Side-chain choices in a minibinder against a MarR family regulator

The target is a MarR family winged helix-turn-helix transcriptional regulator from Roseobacteraceae, possibly one domain of the full protein. The binding site is largely helical and mixes aromatic, aliphatic and charged side chains.

Target sequence: MPDSHSSADNRAFFGPEDPDISYSRVWFYLLKSQRKFFPRFAQALKKVGINDPVWYEIIWELEKAGEHGKLMGELQEQLLLPQYALSRHVSRLEETGLVRREYIADGRRKQVLFLTEAGIGKHDEIWPIYLDALVKELSPLMSQDEAYDLARRMIKFLP

Starting binder, 79 residues: VAERIFQLFKAEFARFFGEEADEDDLRELLEAQAGSTERARALREALRERLPPEYFVFADQFLRSYFVLARALRREVDA

Co-folded model of the target and the binder:
């Protein structure tokens, strides 16, 4: 017996046989979406000397910290990165002249990170390019209202 | 400058969440998120006791989008 398909997506999504498959759809679509979009966003960022999107996240956190800077440990917690990966990114950002560090002489060698003058100007250069890349990839797929609805749901995943 | 960025924040908040929040809470949230001092950090911790976590994530993204105004607000709040 053919059924009306006016609500087929809803029925499939809330099917009585396996309602938990809905969570697997969320995870696997996120995973594939990241793999699809990440290279495209990363390529846009490389045009302005940002070799990894994590560099932009570091720059933004240090922009927020202003003249007070940010402890390496605080940055690690905020970015959810292993210490070795963050340390490597910071060293490369130092080599490019965007970030500098100072050591606290307290026996534990705590590091405070700052943007250099070149690093501050870098955020102003990066964000419009990054946003343009995001808009180009996402706006054909969803309206602004749909993007807000998706973002409102996803914000609950974050700390 | 502070009032202008706050009116933008309030409007964007209402559009994103589909709800209004207490104006004093929103003003404190915006200033705490924009500030870089220990006072701002302490205010953020106090607000986390009574505001949903997603409000703080939203505020960070707002400041990222309006980064020129956010920078100006930080200077005022930190002063």
């Amino acid at each position: 017996m053919p059924d009306s398909h006016s609500s087929a997506d809803n029925r499939a999504f809330f099917g009585p046989e396996d309602p938990d498959i809905s969570y697997s759809r969320v995870w696997f679509y996120l995973l594939k979406s990241q793999r699809k979009f990440f290279p495209r966003f990363a390529q846009a960022l490389k045009k302005v000397g940002i070799n990894d999107p994590v560099w932009y996240e570091i720059i933004w956190e240090l922009e927020k910290a202003g003249e007070h800077g940010k402890l390496m440990g605080e940055l690690q917690e905020q970015l959810l990165l292993p210490q070795y990966a963050l340390s490597r990114h910071v060293s490369r950002l130092e080599e490019t002249g965007l970030v500098r560090r100072e050591y606290i002489a307290d026996g534990r060698r705590k590091q405070v990170l700052f943007l250099t003058e070149a690093g501050i100007g870098k955020h102003d250069e990066i964000w419009p390019i990054y946003l343009d890349a995001l808009v180009k990839e996402l706006s054909p797929l969803m309206s602004q209202d749909e993007a807000y609805d998706l973002a409102r749901r996803m914000i609950k995943f974050l700390p | 400058v502070a009032e202008r960025i706050f009116q933008l924040f309030k409007a964007e908040f209402a559009r994103f969440f589909g709800e209004e929040a207490d104006e004093d809470d929103l003003r404190e949230l915006l200033e705490a998120q924009a500030g870089s001092t220990e006072r701002a950090r302490a205010l953020r911790e106090a607000l986390r006791e009574r505001l949903p976590p997603e409000y703080f994530v939203f505020a960070d993204q707002f400041l990222r989008s309006y980064f020129v105004l956010a920078r100006a607000l930080r200077r005022e709040v930190d002063a």

At the outset, the binder's fourth helix lies against target Trp60, Glu63, His123, Asp124 and Trp127, while its first helix meets target Tyr148, Arg152 and Ile155. Every structure and outcome here is a computational prediction, untested by experiment. Each variant is made from the best design so far, called the template, and compared with it. Mutations always refer to the binder.

If p.Arg64Tyr goes ahead, the template is predicted to remain the better binder. Binder Arg64 rests against target Trp60 and Trp127 and hydrogen-bonds to target Tyr56. Tyrosine touches all three rings but loses that bond, and binder Asp60 loses its bond to target Trp60. Aromatic packing apparently cannot replace a flexible, positively charged hydrogen-bond donor here.

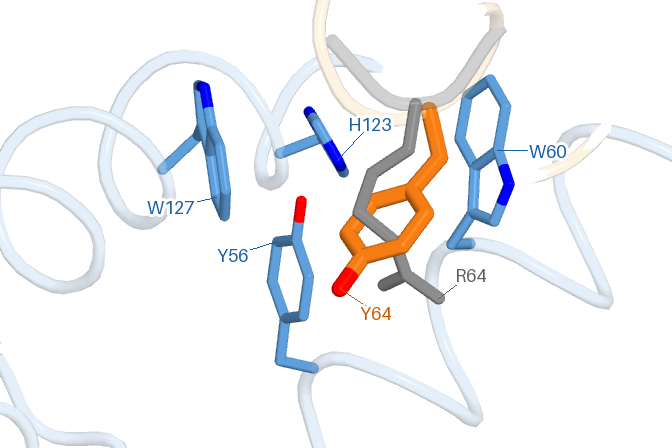
The p.Arg64Tyr mutation beside target Tyr56, Trp60, His123 and Trp127, with the old side chain gray, the new one orange and target residues blue. These views use one predicted model apiece and draw its polar contacts as dashes; some don't hold up in repeat predictions, and the text doesn't count them.

Once p.Val68Arg is in place, the binder is expected to hold the target more tightly. Binder Val68, in the fourth helix, has no steady target contact, whereas arginine reaches target Asp124 and forms a salt bridge. Pairing with that acidic side chain probably explains the gain. This variant becomes the template.

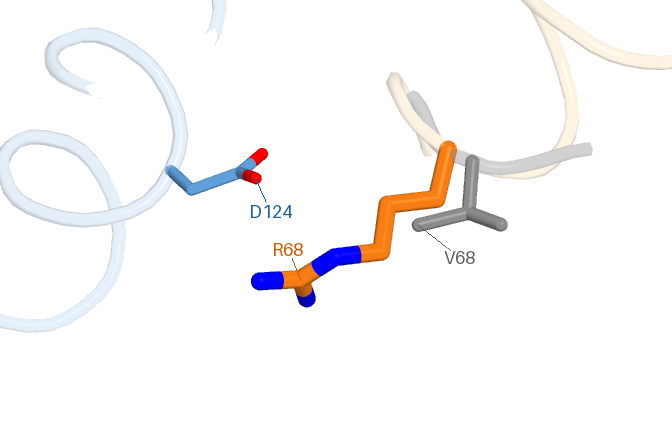
The p.Val68Arg mutation beside target Asp124.

Here p.Ala2Arg, p.Gly18Gln and p.Gln61His are examined together, and predicted binding is enhanced. None of the original residues contacts the target steadily, nor does the new binder Arg2. Binder Gln18, in a loop, now lies against target Arg152, and binder His61 grazes target Trp127. Binder Arg64 also gains a backbone hydrogen bond with target His123. No single mutation can be credited, and all three pass into the template.

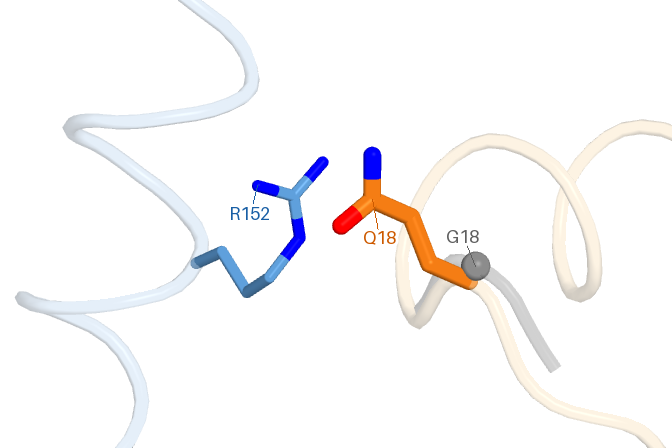
The p.Gly18Gln mutation beside target Arg152.

Grafting p.Arg15Gly onto the template greatly loosens its predicted grip. Binder Arg15, in the first helix, packs against target Tyr148, but with glycine the complex cannot be modelled with confidence. Glycine removes the packing surface and tends to destabilize helices, so either effect could be responsible. The template stays.

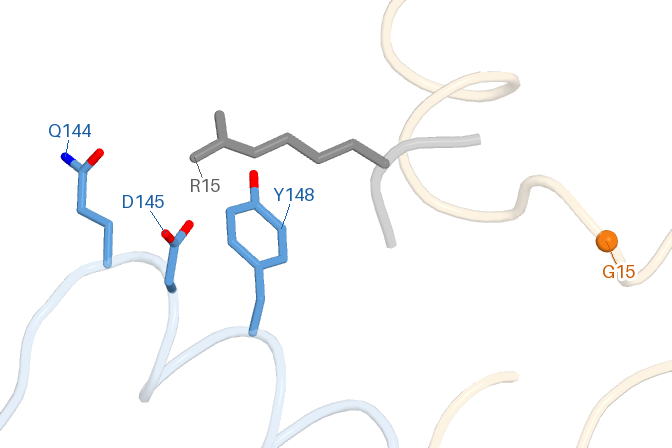
The p.Arg15Gly variant laid onto the earlier design's pose, beside target Gln144, Asp145 and Tyr148.

The p.Ser65Glu variant is compared with the template, and its predicted binding is judged worse. Both serine and glutamate merely brush target Trp127. Nearby, however, binder Leu63 loses contact with target Trp60, and binder Arg64 loses its salt bridge to target Glu57 and its bond with target His123. The added negative charge may disturb these neighbors, and it is not retained.

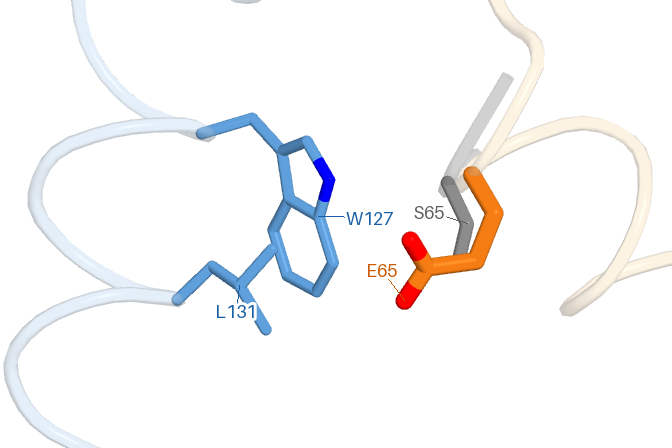
The p.Ser65Glu mutation beside target Trp127 and Leu131.

If p.Arg64Gln, p.Ser65Glu and p.Phe67Ser go ahead together, the template is expected to outperform the result. Binder Gln64 hydrogen-bonds to target Tyr56 and His123 but gives up the Glu57 salt bridge and Trp127 packing, although binder Glu65 now rests on that tryptophan. Binder Ser67 exchanges phenylalanine's packing against target His123, Asp124 and Trp127 for hydrogen bonds to the first two. The new bonds seem not to repay the losses, though the blame cannot be divided.

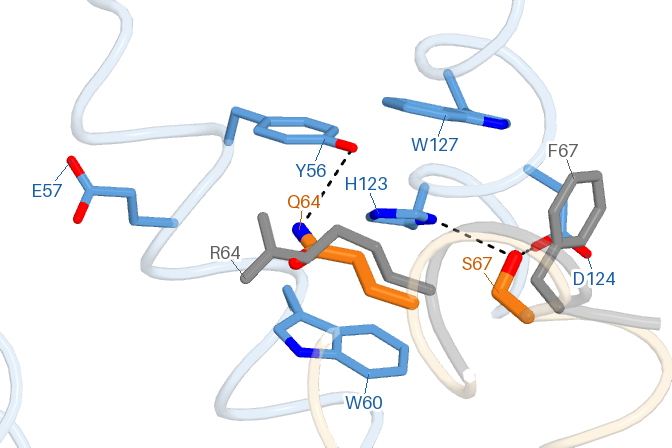
The p.Arg64Gln and p.Phe67Ser mutations among target Tyr56, Glu57, Trp60, His123, Asp124 and Trp127.

Once p.Leu63Gly is in place, the binder is predicted to hold the target far more loosely. Binder Leu63 packs against target Trp60, which glycine scarcely reaches, and binder Arg64 loses its salt bridge to target Glu57. Lost hydrophobic contact and a more flexible fourth helix are both plausible causes. Leucine stays.

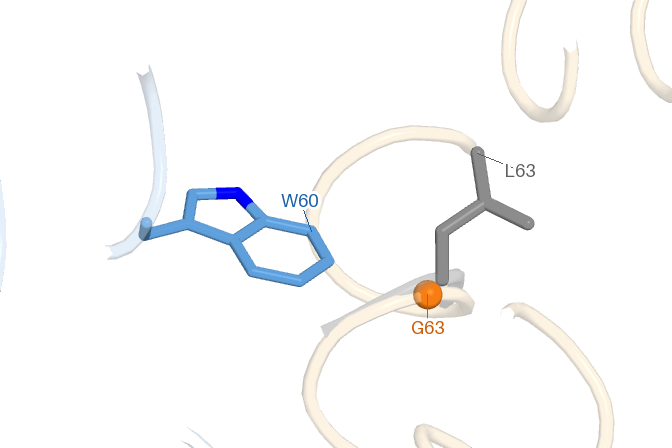
The p.Leu63Gly mutation beside target Trp60.

Here p.Pro53Ala is examined, and predicted binding is essentially unaffected. Binder Pro53, at the start of the fourth helix, lies against target Pro159, while alanine makes only glancing contact. This peripheral packing appears to contribute little, and the template keeps proline.

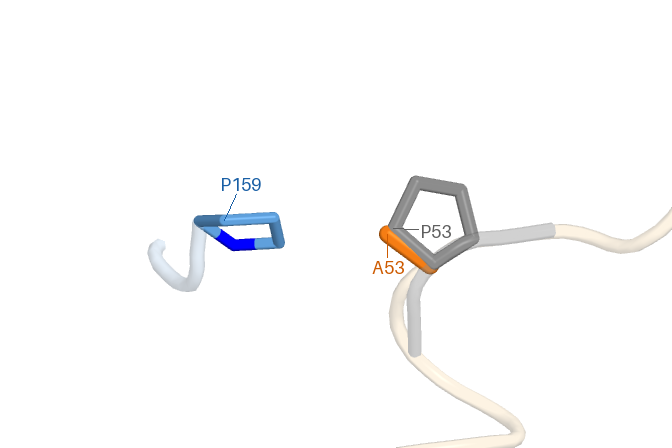
The p.Pro53Ala mutation beside target Pro159.

Grafting p.Arg64Asp onto the template sharply weakens its modelled grip. Of arginine's contacts with target Tyr56, Glu57, Trp60, His123 and Trp127, aspartate retains only packing on Trp60. The whole binder shifts, drawing its Arg15 away from target Tyr148 and its Ser36 away from target Ala65. A short, negative side chain seems ill suited to aromatic rings with a glutamate nearby. The mutation is dropped.

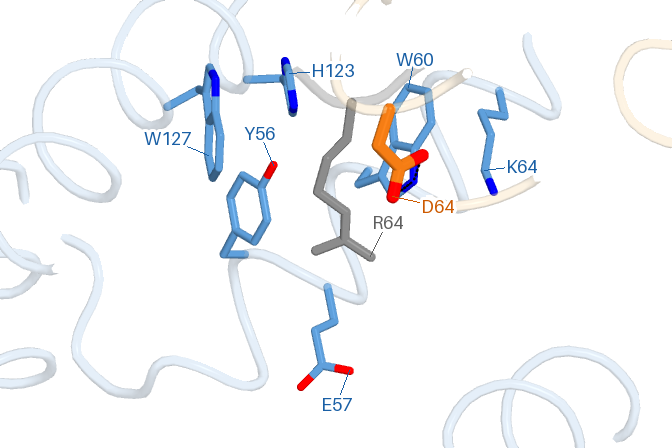
The p.Arg64Asp mutation among target Tyr56, Glu57, Trp60, Lys64, His123 and Trp127.

The p.Arg74Val variant is set against the template, and its predicted binding is judged better. Binder Arg74, late in the fourth helix, makes a salt bridge and a backbone hydrogen bond with target Glu63. Valine instead packs against target Lys64. Binder Gln33 gains a backbone hydrogen bond with that lysine, and binder Phe67 gains contact with target Trp60 and Glu63. Binder Asp60 loses both its bond to target Trp60 and an unfavorable approach to target Glu61, while binder Arg64 parts from target Glu57. The compact side chain may permit a fit worth more than the lost polar contacts. This variant becomes the template.

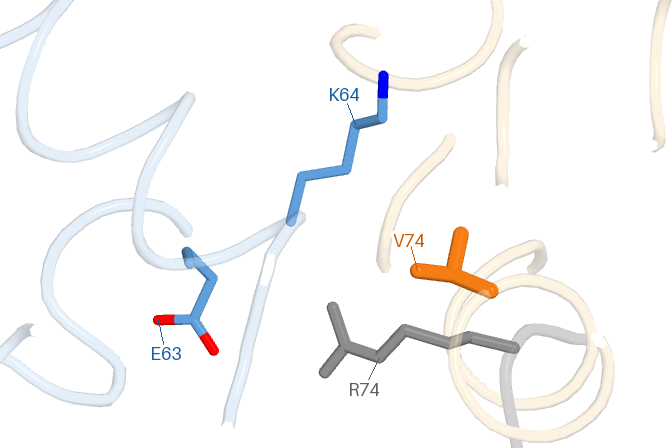
The p.Arg74Val mutation beside target Glu63 and Lys64.

If p.Arg64Gln goes ahead alone, the template is predicted to be the better binder. Glutamine still packs on target Tyr56 and Trp60 but lacks arginine's Trp127 contact and its hydrogen bonds with Tyr56 and His123. Binder Leu63 also leaves target Trp60. With tyrosine, aspartate and glutamine all falling short, the position appears to favor arginine's combination of reach and positive charge.

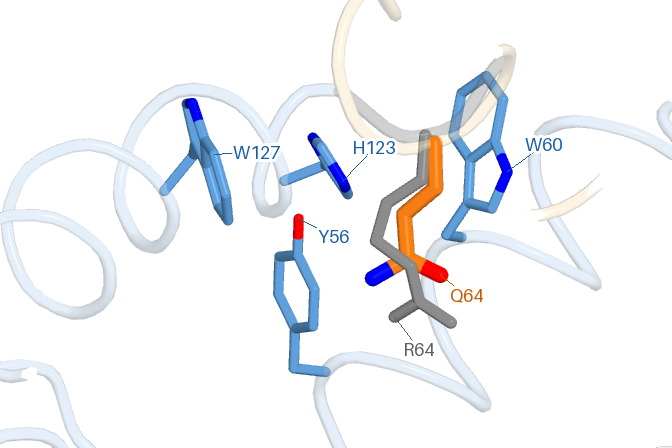
The p.Arg64Gln mutation among target Tyr56, Trp60, His123 and Trp127.

Once p.Arg64Gln, p.Ser65Glu and p.Val74Arg are combined, the binder is expected to hold the target much more loosely. Binder Gln64 keeps the aromatic packing and the bond to target Tyr56 but loses the bond with His123, and binder Glu65, like serine, only skims target Trp127. Binder Arg74 replaces valine's packing with hydrogen bonds to the backbone of target Glu63 and Lys64. Binder Gln33, Arg41 and Leu63 lose their respective contacts with target Lys64, Glu74 and Trp60. Each substitution has fared worse than its alternative separately, so their costs may accumulate. The template stays.

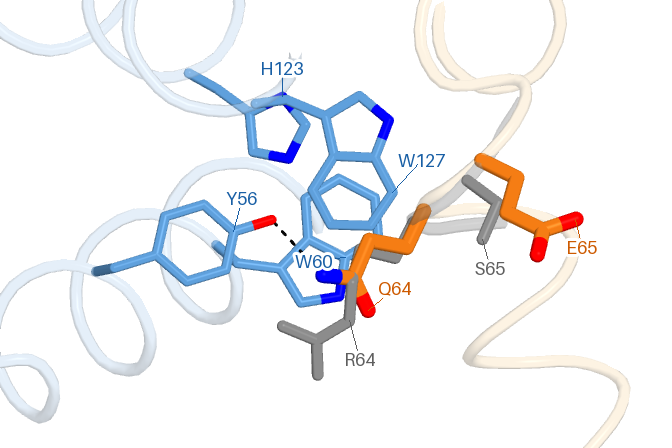
The p.Arg64Gln and p.Ser65Glu mutations among target Tyr56, Trp60, His123 and Trp127.

Here p.Ala34Gly is examined, and predicted binding is greatly diminished. In the binder's second helix, both alanine and glycine make only faint contact with target Lys64. Neighboring binder Gln33 loses its bond with that lysine, but contacts form elsewhere, and these changes hardly explain so large a drop. Alanine may be needed to steady the helix, and it is retained.

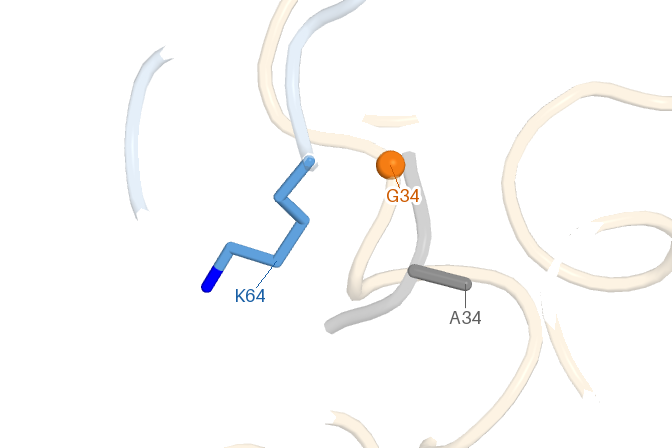
The p.Ala34Gly mutation beside target Lys64.

Grafting p.Pro53Ala, p.Arg64Gln and p.Val74Arg onto the template loosens its predicted grip. Binder Ala53 grazes target Pro159, which proline no longer touches steadily in this template. Binder Gln64 keeps the bond to target Tyr56 but loses Trp127 and His123. Binder Arg74 trades packing on target Lys64 for a salt bridge with Glu63, and the bond from binder Gln33 disappears. The decline resembles that of p.Arg64Gln alone, leaving the other mutations' roles unclear. None is kept.

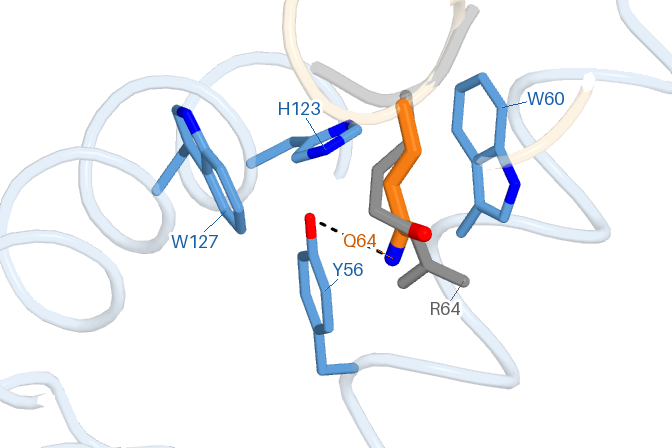
The p.Arg64Gln mutation among target Tyr56, Trp60, His123 and Trp127.

The variant combining p.Pro53Ala, p.Arg64Gln and p.Phe67Ser is compared with the template, and its predicted binding is judged far worse. Binder Ala53 again just reaches target Pro159, while binder Gln64 loses Trp127 and the hydrogen bond to Tyr56. Binder Ser67 touches target Trp60 and bonds to His123 and Asp124, but lacks phenylalanine's packing on Glu63 and His123. Binder Arg75 also loses its links to target Glu63 and Lys64. Shrinking two central side chains together may loosen this end of the helix.

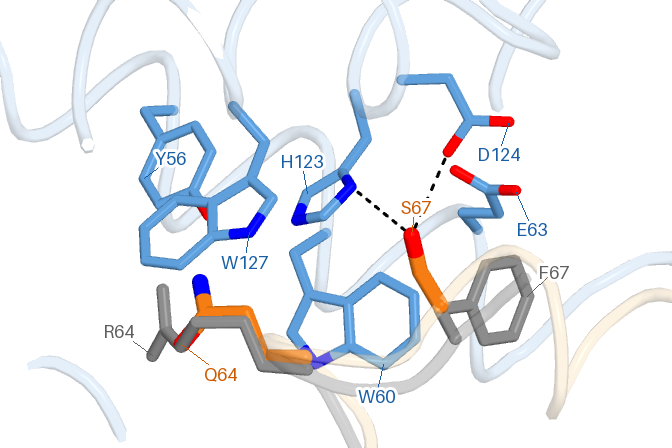
The p.Arg64Gln and p.Phe67Ser mutations among target Tyr56, Trp60, Glu63, His123, Asp124 and Trp127.

If p.Phe67Ser goes ahead alone, the template is expected to bind better. Serine retains contact with target Trp60 and hydrogen-bonds to His123, but gives up packing on Glu63 and His123. Binder Leu63 loses target Trp60, and binder Arg64 loses Trp127 and its bond to Tyr56. The phenyl ring probably both fills space and supports its neighbors, so it stays.

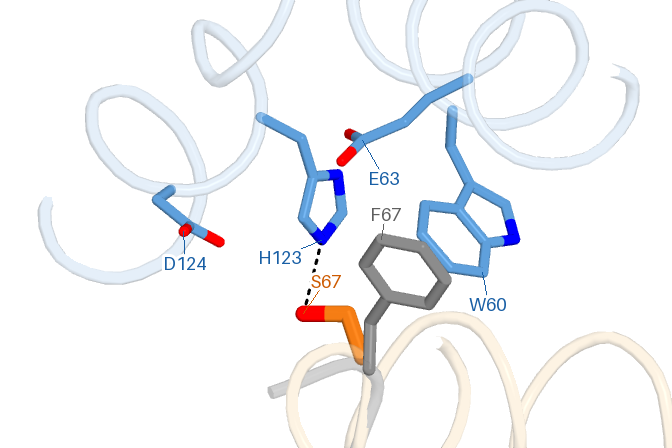
The p.Phe67Ser mutation among target Trp60, Glu63, His123 and Asp124.

Once p.Phe16Asn, p.Thr37Val and p.Glu54Met are introduced, the binder is predicted to hold the target far more loosely. Binder Phe16 packs against target Tyr148, Ala151, Arg152 and Ile155 and makes a backbone hydrogen bond with Arg152, whereas asparagine only brushes the first three. Binder Val37 packs on target His68, which threonine merely grazes, and binder Met54 adds target Lys156 to glutamate's contact with Ile155. Binder Arg64 loses target Trp127 and its bond to Tyr56. Removing the buried ring is a likely cause, but no variant isolates it. The template stays.

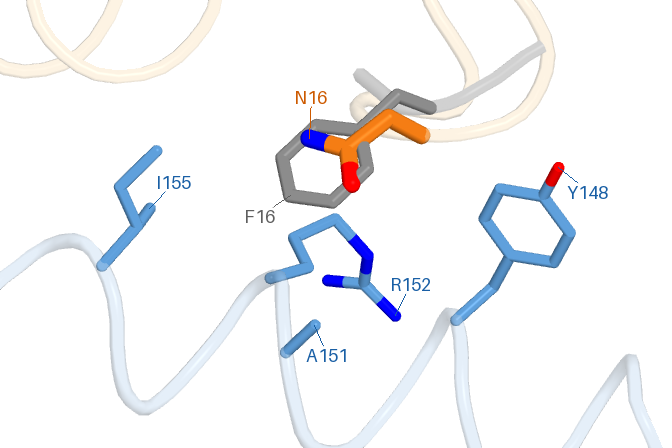
The p.Phe16Asn mutation among target Tyr148, Ala151, Arg152 and Ile155.

The best design therefore carries p.Ala2Arg, p.Gly18Gln, p.Gln61His, p.Val68Arg and p.Arg74Val. Its interface is modelled with confidence, and it is predicted to bind far better than the starting design.

Final sequence: VRERIFQLFKAEFARFFQEEADEDDLRELLEAQAGSTERARALREALRERLPPEYFVFADHFLRSYFRLARALVREVDA

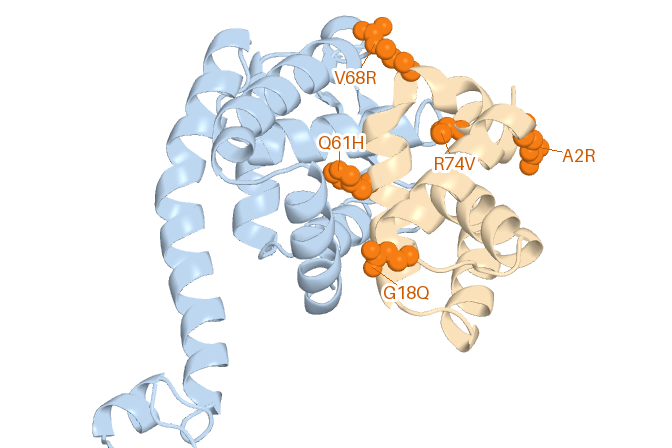
The final complex, with the target pale blue, the binder pale orange and side chains that differ from the start shown as orange spheres.

The predictions favor a binder whose fourth helix covers the target's aromatic patch of Tyr56, Trp60, His123 and Trp127, using hydrophobic Leu63, long and positive Arg64, and aromatic Phe67. At the acidic edge formed by target Glu63 and Asp124, they favor arginine at binder position 68, with binder Arg71 and Arg75 supplying salt bridges in the final model. Binder position 74 does better with compact valine against target Lys64. On the other patch, around target Tyr148, Arg152 and Ile155, the models favor keeping binder Arg15 and probably Phe16, while binder position 53 tolerates proline or alanine. They disfavor glycine at binder helix positions 15, 34 and 63, acidic side chains at 64 and 65, and the exchange of large packing side chains for small polar ones, even when new hydrogen bonds result.